# Mutating a minibinder against a protein annotated as keratin Hb1

The starting design was a helical minibinder of 89 residues that lay against the helices of its target, a protein (possibly a single domain) annotated as keratin, type II cuticular Hb1, from Fructobacillus tropaeoli. All structures and binding outcomes described here were computed, and none was measured.

Target sequence: MVDHEVAFYQKRVGQAKTTVELARTLADGLHAINDVANPDLQIDYQPVSLAEVKVAVVALEERGRSTKKRFEEIDHTEPASLLSQEKLVTEAVNQGLTAIHDAKTKQELKVALEQALVAIDGVAEPQLIKEFQPVSAADRKQAMDQVVAAGLQKK

Starting binder sequence: SDDDDEESEEERKLLEELEELEEVYEEAQENPDNEEIVEELEEMLEDIVDEILEKGLPYGQYALFILEIYDFLEEYEKRKKKKRRKKRR

Structure prediction before any mutation:
């Protein structure tokens, strides 16, 4: 029994790609091994409840929808940029949903939701169409140089 | 529309309920072994969560607060189990 659990979690530790995946896989493995190896000692583990998962999922999906709506309400956005940034919001939501459903502890659930909300809030707003973009320092300089050049030609 | 006005009133009522929940949570944090206060907190949390999920009300900024209370209730149950183990002696 213990040897099977050790081998199983050794493989999953080797497959983890992020620090969060590694920490979760290690915590799961240690928890499962301790339960098997110490049958007389019960570890008081309360898994994440369905209500907690639903609270996190609904909050995450709500943030994604409200962020997309905010992007859609920005005047003069470039259509391809709007679509691209909404896709990034959707990707952040989907990554957060995966992390929420994979959470094994209340702490992992809180971290998963917090990180997903930060990721959504970090998605940049769509770019505006060129006519409404802020003037860059380079564009201002170029325009000034052209005015000066035009003045010199008149002389 | 009328829906926007009703949604705003329900959101305001939800905010009031969440403020009350916060007050009870603070009292529970100050009296973490008081079973009556902690049970009131748990009951109030469950009622608010059921309402939020049933009505689909926007509560996003409070989600982490709600999860924090679930974590507090778990720690309470752990302490309660420790006390029962000590009493067996």
């Amino acid at each position: 029994m213990v040897d099977h659990e050790v081998a199983f979690y050794q493989k999953r530790v080797g497959q983890a790609k992020t620090t969060v995946e590694l920490a979760r896989t290690l915590a799961d493995g240690l928890h499962a091994i301790n339960d098997v190896a110490n049958p007389d000692l019960q570890i008081d583990y309360q898994p994440v409840s369905l209500a907690e998962v639903k609270v996190a999922v609904v909050a995450l999906e709500e943030r994604g929808r409200s962020t997309k709506k905010r992007f859609e309400e920005i005047d003069h956005t470039e259509p391809a940029s709007l679509l691209s940034q909404e896709k990034l919001v959707t990707e952040a939501v989907n990554q957060g949903l995966t992390a929420i459903h994979d959470a094994k502890t209340k702490q992992e659930l809180k971290v998963a939701l917090e990180q997903a909300l930060v990721a959504i809030d970090g998605v940049a707003e769509p770019q505006l169409i060129k006519e409404f973009q802020p003037v860059s320092a380079a564009d201002r300089k170029q325009a000034m140089d052209q005015v000066v050049a035009a003045g010199l030609q008149k002389k | 529309s009328d829906d926007d006005d009703e949604e705003s009133e329900e959101e305001r009522k939800l905010l009031e309920e969440l403020e009350e929940l916060e007050e009870v949570y603070e009292e529970a944090q100050e009296n973490p072994d008081n079973e009556e206060i902690v049970e009131e907190l748990e009951e109030m949390l469950e009622d608010i969560v059921d309402e939020i999920l049933e009505k689909g009300l926007p509560y996003g900024q409070y989600a982490l607060f709600i999860l924090e209370i679930y974590d507090f209730l778990e720690e309470y149950e752990k302490r309660k189990k420790k006390k029962r183990r000590k009493k067996r002696r």

Val49 and Leu53 in the binder's second helix rested on the target's Lys54, Val55 and Val58. The following loop, from Pro58 to Gly60, packed against the same target helix and hydrogen bonded to Val55 and Glu62. The binder's third helix bridged two target helices, with Ile66, Leu67 and Tyr70 reaching target Glu52 and Val55, and Leu64, Leu67, Asp71 and Glu74 covering the target stretch from Lys106 to Glu114.

A script chose the mutations, all in the binder. Each variant was built on and compared with the working design, meaning the best one up to that point.

## Y70D

Binder Tyr70, in the third helix, packed against target Glu52. With the change to aspartate, predicted affinity fell steeply, and the mutation was dropped. The variant had no reliable pose. Removing a broad ring and putting a negative charge near a glutamate probably cost packing and added repulsion.

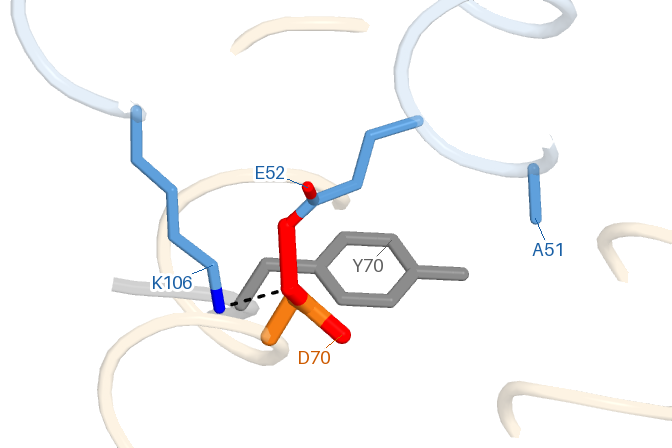
Y70D is shown beside target Ala51, Glu52 and Lys106, with the old side chain in gray, the new one in orange and target residues in blue. Dashes in these pictures mark polar contacts in a single prediction; the discussion ignores those that don't recur across predictions.

## E75Q

Binder Glu75, also in the third helix, had no lasting contact with the target. The glutamine variant's predicted grip was tighter, and it became the working design. Gln75 made no lasting contact either, and binder Tyr59 lost its packing on target Ala59, so the contacts did not explain the gain. Shedding a charge from a very acidic binder may have helped.

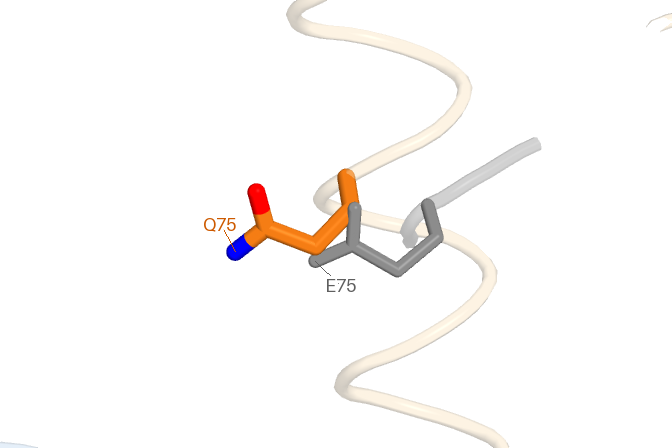
E75Q is shown with no target residue close enough to be drawn.

## V49L+L64A+Y70F

Binder Val49 sat on target Val55, Leu64 on target Lys110, Leu113 and Glu114, and Tyr70 on target Glu52. With all three mutations in place, computed binding was far weaker than for the working design, and the set was discarded. No dependable pose emerged. Alanine would cover much less of target Leu113 than leucine did, but the loss could not be assigned to any one mutation.

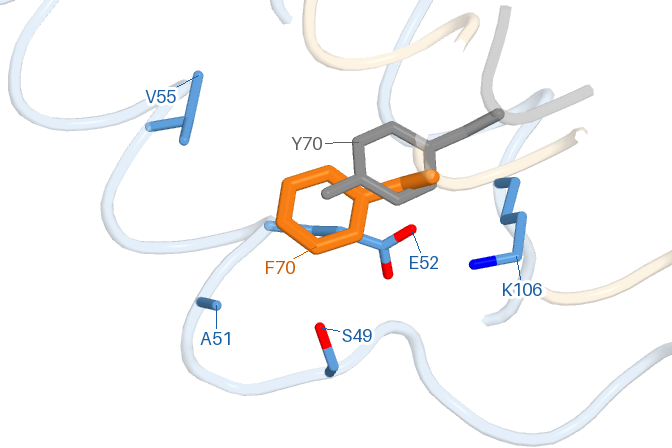
Y70F from this variant is shown with target Ser49, Ala51, Glu52, Val55 and Lys106.

## Y70F

On its own, this mutation removed just the hydroxyl from the binder ring that lay on target Glu52. In the model it left the binder worse at binding, so tyrosine stayed. Phe70 still packed on Glu52. The hydroxyl may suit these charged surroundings, although no hydrogen bond from it was identified. The drop was smaller than for V49L+L64A+Y70F, suggesting that at least one of the other two mutations had added to that loss.

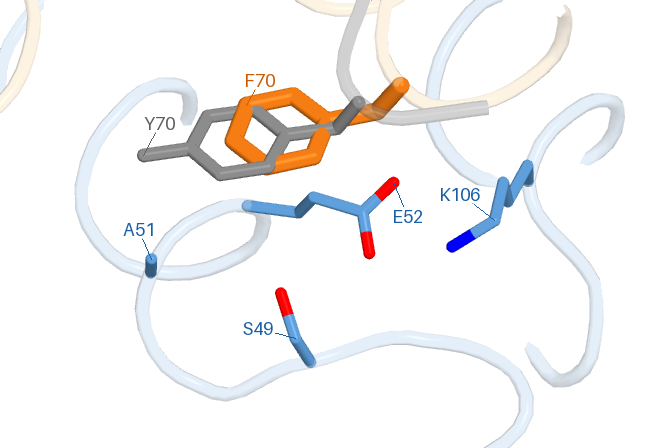
Y70F is shown with target Ser49, Ala51, Glu52 and Lys106.

## I52V+P58L+E74D

In the working design, binder Ile52 in the second helix grazed target Val58, and Pro58 in the loop no longer held a steady contact. Binder Glu74 packed on target Lys106 and formed a salt bridge with it. After these three changes, affinity was expected to rise, and all were carried forward.

The binder shifted on the target. Its Val52 now packed on target Val58, and its Leu58 brushed target Val55, Val58, Ala59 and Glu62. Asp74 stayed against target Lys106, without the salt bridge in this pose. A closer nonpolar fit around target Val58 was a plausible reason, but no mutation was tested separately.

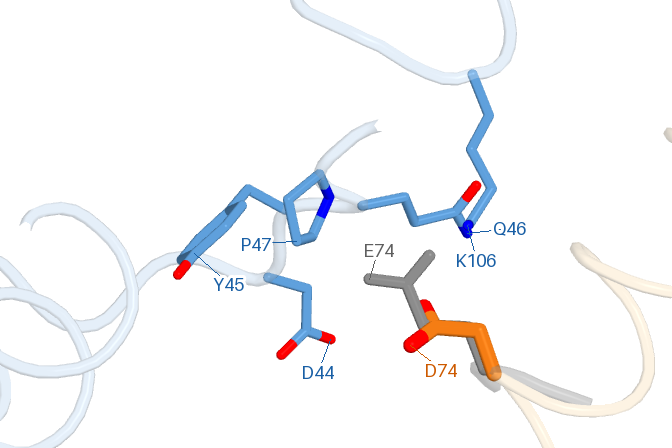
E74D is shown with target Asp44, Tyr45, Gln46, Pro47 and Lys106.

## D4Y+L58K+L64K

Binder Asp4, in the first helix, was in marginal contact with target Lys69. Binder Leu58 skimmed the target helix from Val55 to Glu62, and Leu64 packed on target Leu113 and Glu114. The variant's modelled grip was far looser than before, and it was set aside. It gave no trustworthy pose. Two leucines facing partly nonpolar surface had become charged, and an acid near a target lysine was gone, so any of the three could have contributed.

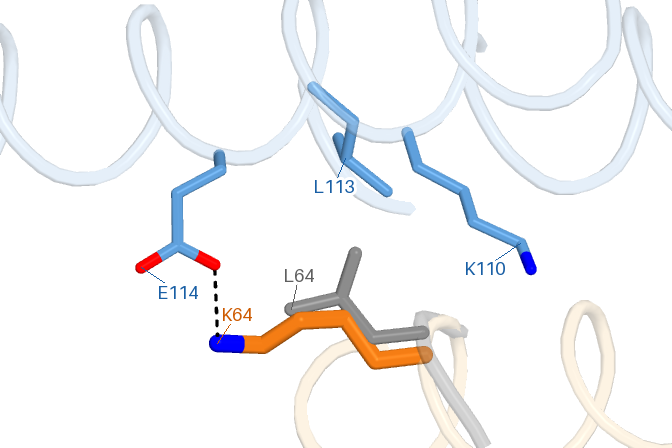
L64K from this variant is shown with target Lys110, Leu113 and Glu114.

## L64E+L67N+D71E

These positions ran along one face of the binder's third helix. Leu64 lay on target Leu113 and Glu114, Leu67 on target Glu52 and Leu109, and Asp71 on target Lys106. With the three mutations in place, predicted binding was much weaker, and none was kept. The model could not place the variant with confidence. Making both leucines polar probably stripped the cover from target Leu109 and Leu113, and the new Glu64 may have repelled target Glu114, though these effects could not be separated.

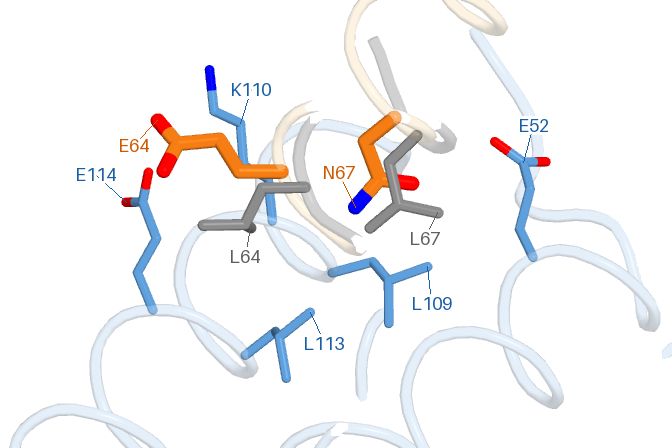
L67N and L64E are shown with target Glu52, Leu109, Lys110, Leu113 and Glu114, with the variant laid onto the earlier design's pose.

## Y70H

This mutation gave the binder a smaller, more polar ring where Tyr70 met target Glu52. In the model it left the binder far worse at binding, and it was rejected. His70 still packed on Glu52, so keeping that contact was not enough. Together with aspartate and phenylalanine, the result suggested that a large ring mattered most and that tyrosine's hydroxyl added something further.

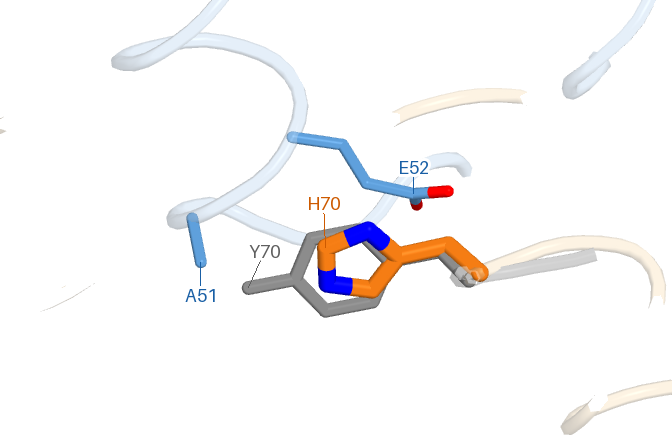
Y70H is shown with target Ala51 and Glu52.

## L67R

Binder Leu67 lay between two target helices, touching Glu52 on one and Leu109 on the other. With arginine there, predicted affinity dropped sharply, and leucine was retained. No convincing pose was found. Although arginine could in principle pair with Glu52, it probably brought too long and charged a group up against target Leu109, with target Lys106 and Lys110 nearby.

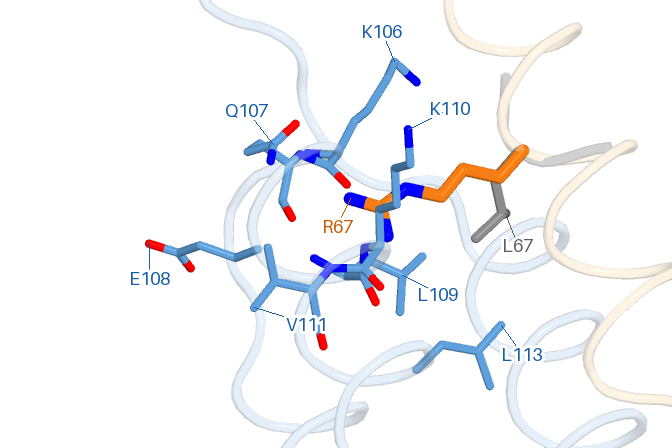
L67R is shown with target residues Lys106 through Val111 and Leu113, with the variant laid onto the earlier design's pose.

## K78R

Binder Lys78, farther along the third helix, made only glancing contact with target Asp44 and Gln46. The arginine variant's computed grip was neither tighter nor looser, so the working design stood. Arg78 just brushed Gln46. One long, positive side chain had replaced another, and neither appeared to engage the target much.

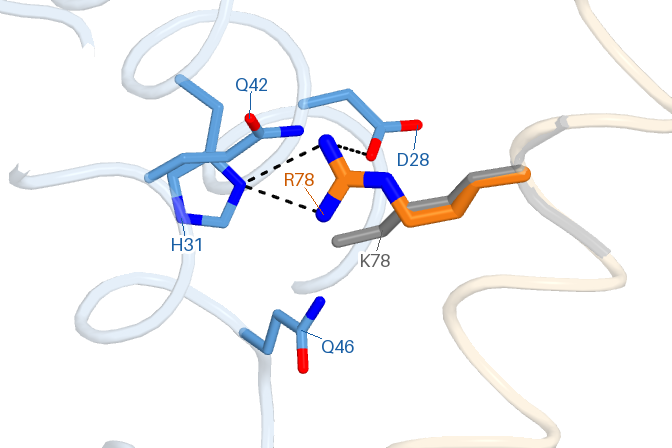
K78R is shown with target Asp28, His31, Gln42 and Gln46, with the old binder laid onto the new pose.

## L53W

Binder Leu53, in the second helix, packed on target Lys54 and Val55. With tryptophan in place, predicted binding was about the same, and the mutation was not adopted. Trp53 lay on target Lys54, Val57 and Val58. Binder Val49 picked up target Ala51, while binder Asp71 lost its packing on target Lys106. The site evidently had room for a large ring, but the gains and losses may have cancelled.

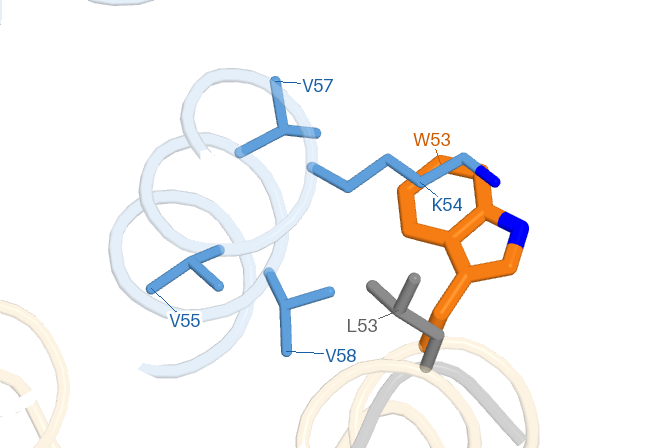
L53W is shown with target Lys54, Val55, Val57 and Val58.

## L64K

This time binder Leu64, which rested on target Leu113 and Glu114, was changed to lysine alone. In the model the binder became worse at binding, and the change was discarded. Lys64 formed a salt bridge with Glu114 but no longer packed on Leu113. An exposed ion pair competes with water, and this one probably did not repay the lost nonpolar contact.

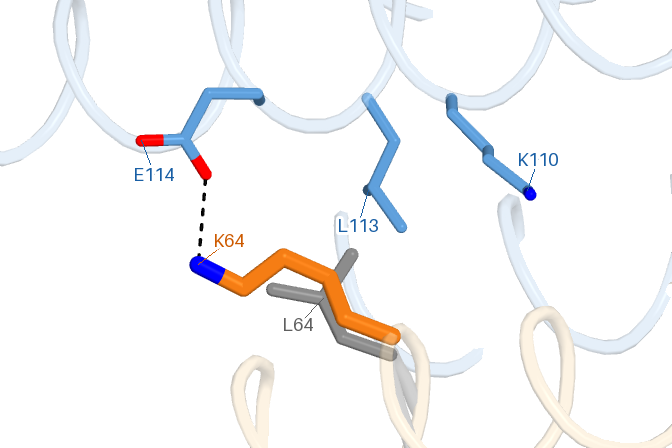
L64K is shown with target Lys110, Leu113 and Glu114.

## L67Y

Here an aromatic side chain replaced binder Leu67 against target Glu52 and Leu109. Affinity was predicted to fall by a wide margin, and the working design was unchanged. The variant had no reliable placement on the target. Since arginine had fared similarly, the space between the target helices seemed to suit a compact nonpolar residue better than a larger one with a polar tip.

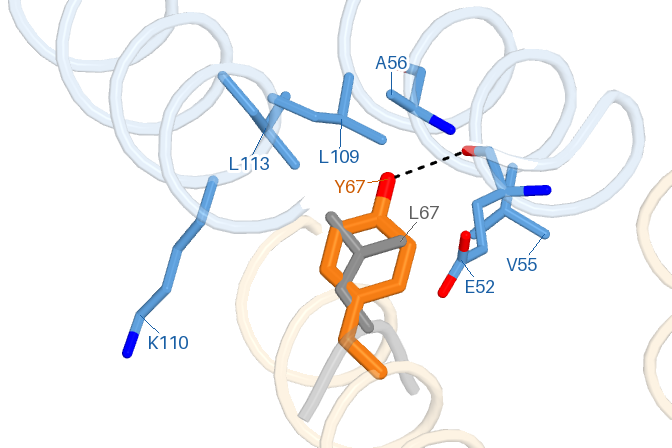
L67Y is shown with target Glu52, Val55, Ala56, Leu109, Lys110 and Leu113.

## K78L

Binder Lys78, only lightly touching target Asp44 and Gln46, was replaced by leucine. The variant's predicted grip was tighter, and it became the working design. Leu78 packed on Gln46. Binder Asp71 traded its packing on target Lys106 for target Ile43, which also brought it near the like charges of target Asp44 and Glu52. A shorter, uncharged side chain probably settled against this target loop more readily than lysine or arginine had.

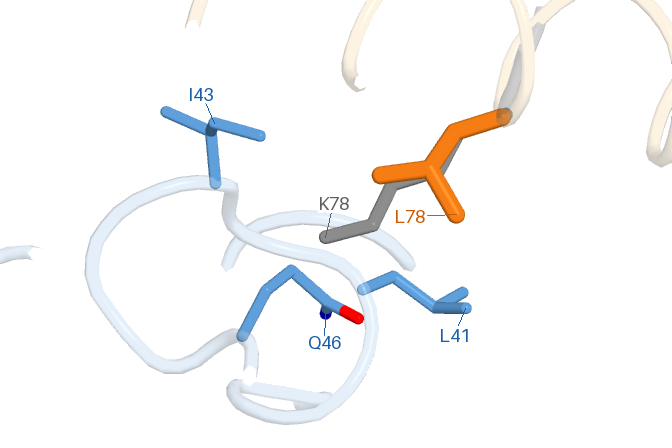
K78L is shown with target Leu41, Ile43 and Gln46, with the old binder laid onto the new pose.

## L64F

Binder Leu64, still on target Leu113 and Glu114, was changed to phenylalanine. With this ring in place, computed binding was stronger, and the mutation was carried forward. Phe64 kept both contacts and added target Lys110 and Leu117, while binder Gln75 came to rest on target Ile43. The ring likely covered more of the patch formed by the two target leucines and the carbon chains of their charged neighbours, consistent with the poorer showing of lysine.

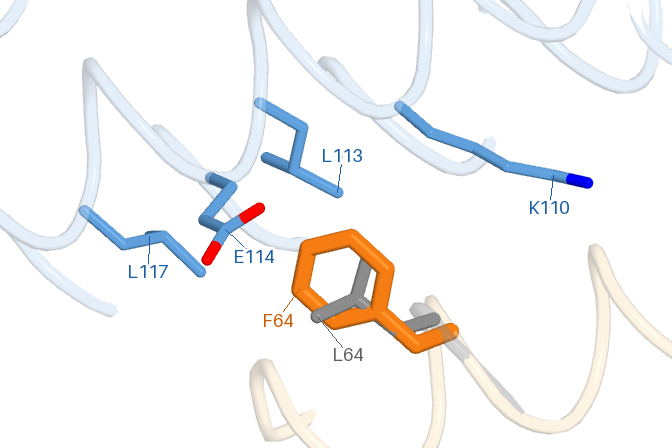
L64F is shown with target Lys110, Leu113, Glu114 and Leu117.

## I66V

Binder Ile66, in the third helix, packed on target Val55. In the model, shortening it to valine left the binder no better or worse at binding, and isoleucine stayed. Val66 kept the same contact, so the extra methyl group apparently contributed little.

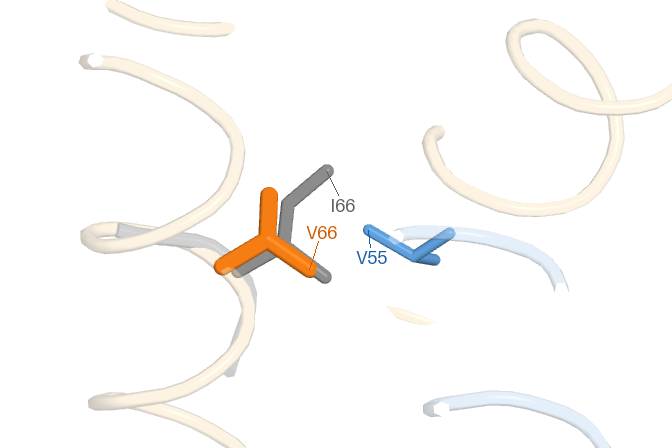
I66V is shown with target Val55.

## The resulting design

The best design overall carried I52V+P58L+L64F+E74D+E75Q+K78L. It was predicted to bind far better than the starting design, with a confidently modelled interface.

Final binder sequence: SDDDDEESEEERKLLEELEELEEVYEEAQENPDNEEIVEELEEMLEDIVDEVLEKGLLYGQYAFFILEIYDFLDQYELRKKKKRRKKRR

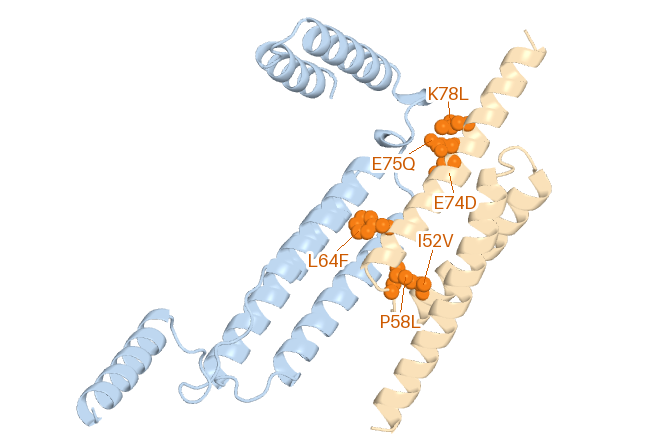
The whole final complex is shown with the target in pale blue, the binder in pale orange and the side chains that differ from the start as orange spheres.

## What the predictions favored on this target

Binder positions 64, 67 and 70 appeared to carry the interface. The predictions favored a large nonpolar ring at 64 over target Leu113 and Leu117, a compact leucine at 67 against target Leu109, and tyrosine at 70 on target Glu52.

Around that core, binder Val49, Val52, Leu53 and Ile66 covered target Lys54, Val55 and Val58, and tolerated tryptophan at 53 or valine at 66. Uncharged residues were favored at binder positions 75 and 78, beside target Ile43 and Gln46. In the final model, binder Asp71 formed salt bridges with target Lys106 and Lys110, Asp74 with target Lys106, and Asp4 with target Lys69. None of these acids was tested alone, and the first two also sat near acidic target residues.

The predictions argued against trading nonpolar packing for a salt bridge at 64, putting a larger or charged side chain at 67, and shrinking the ring or removing its hydroxyl at 70.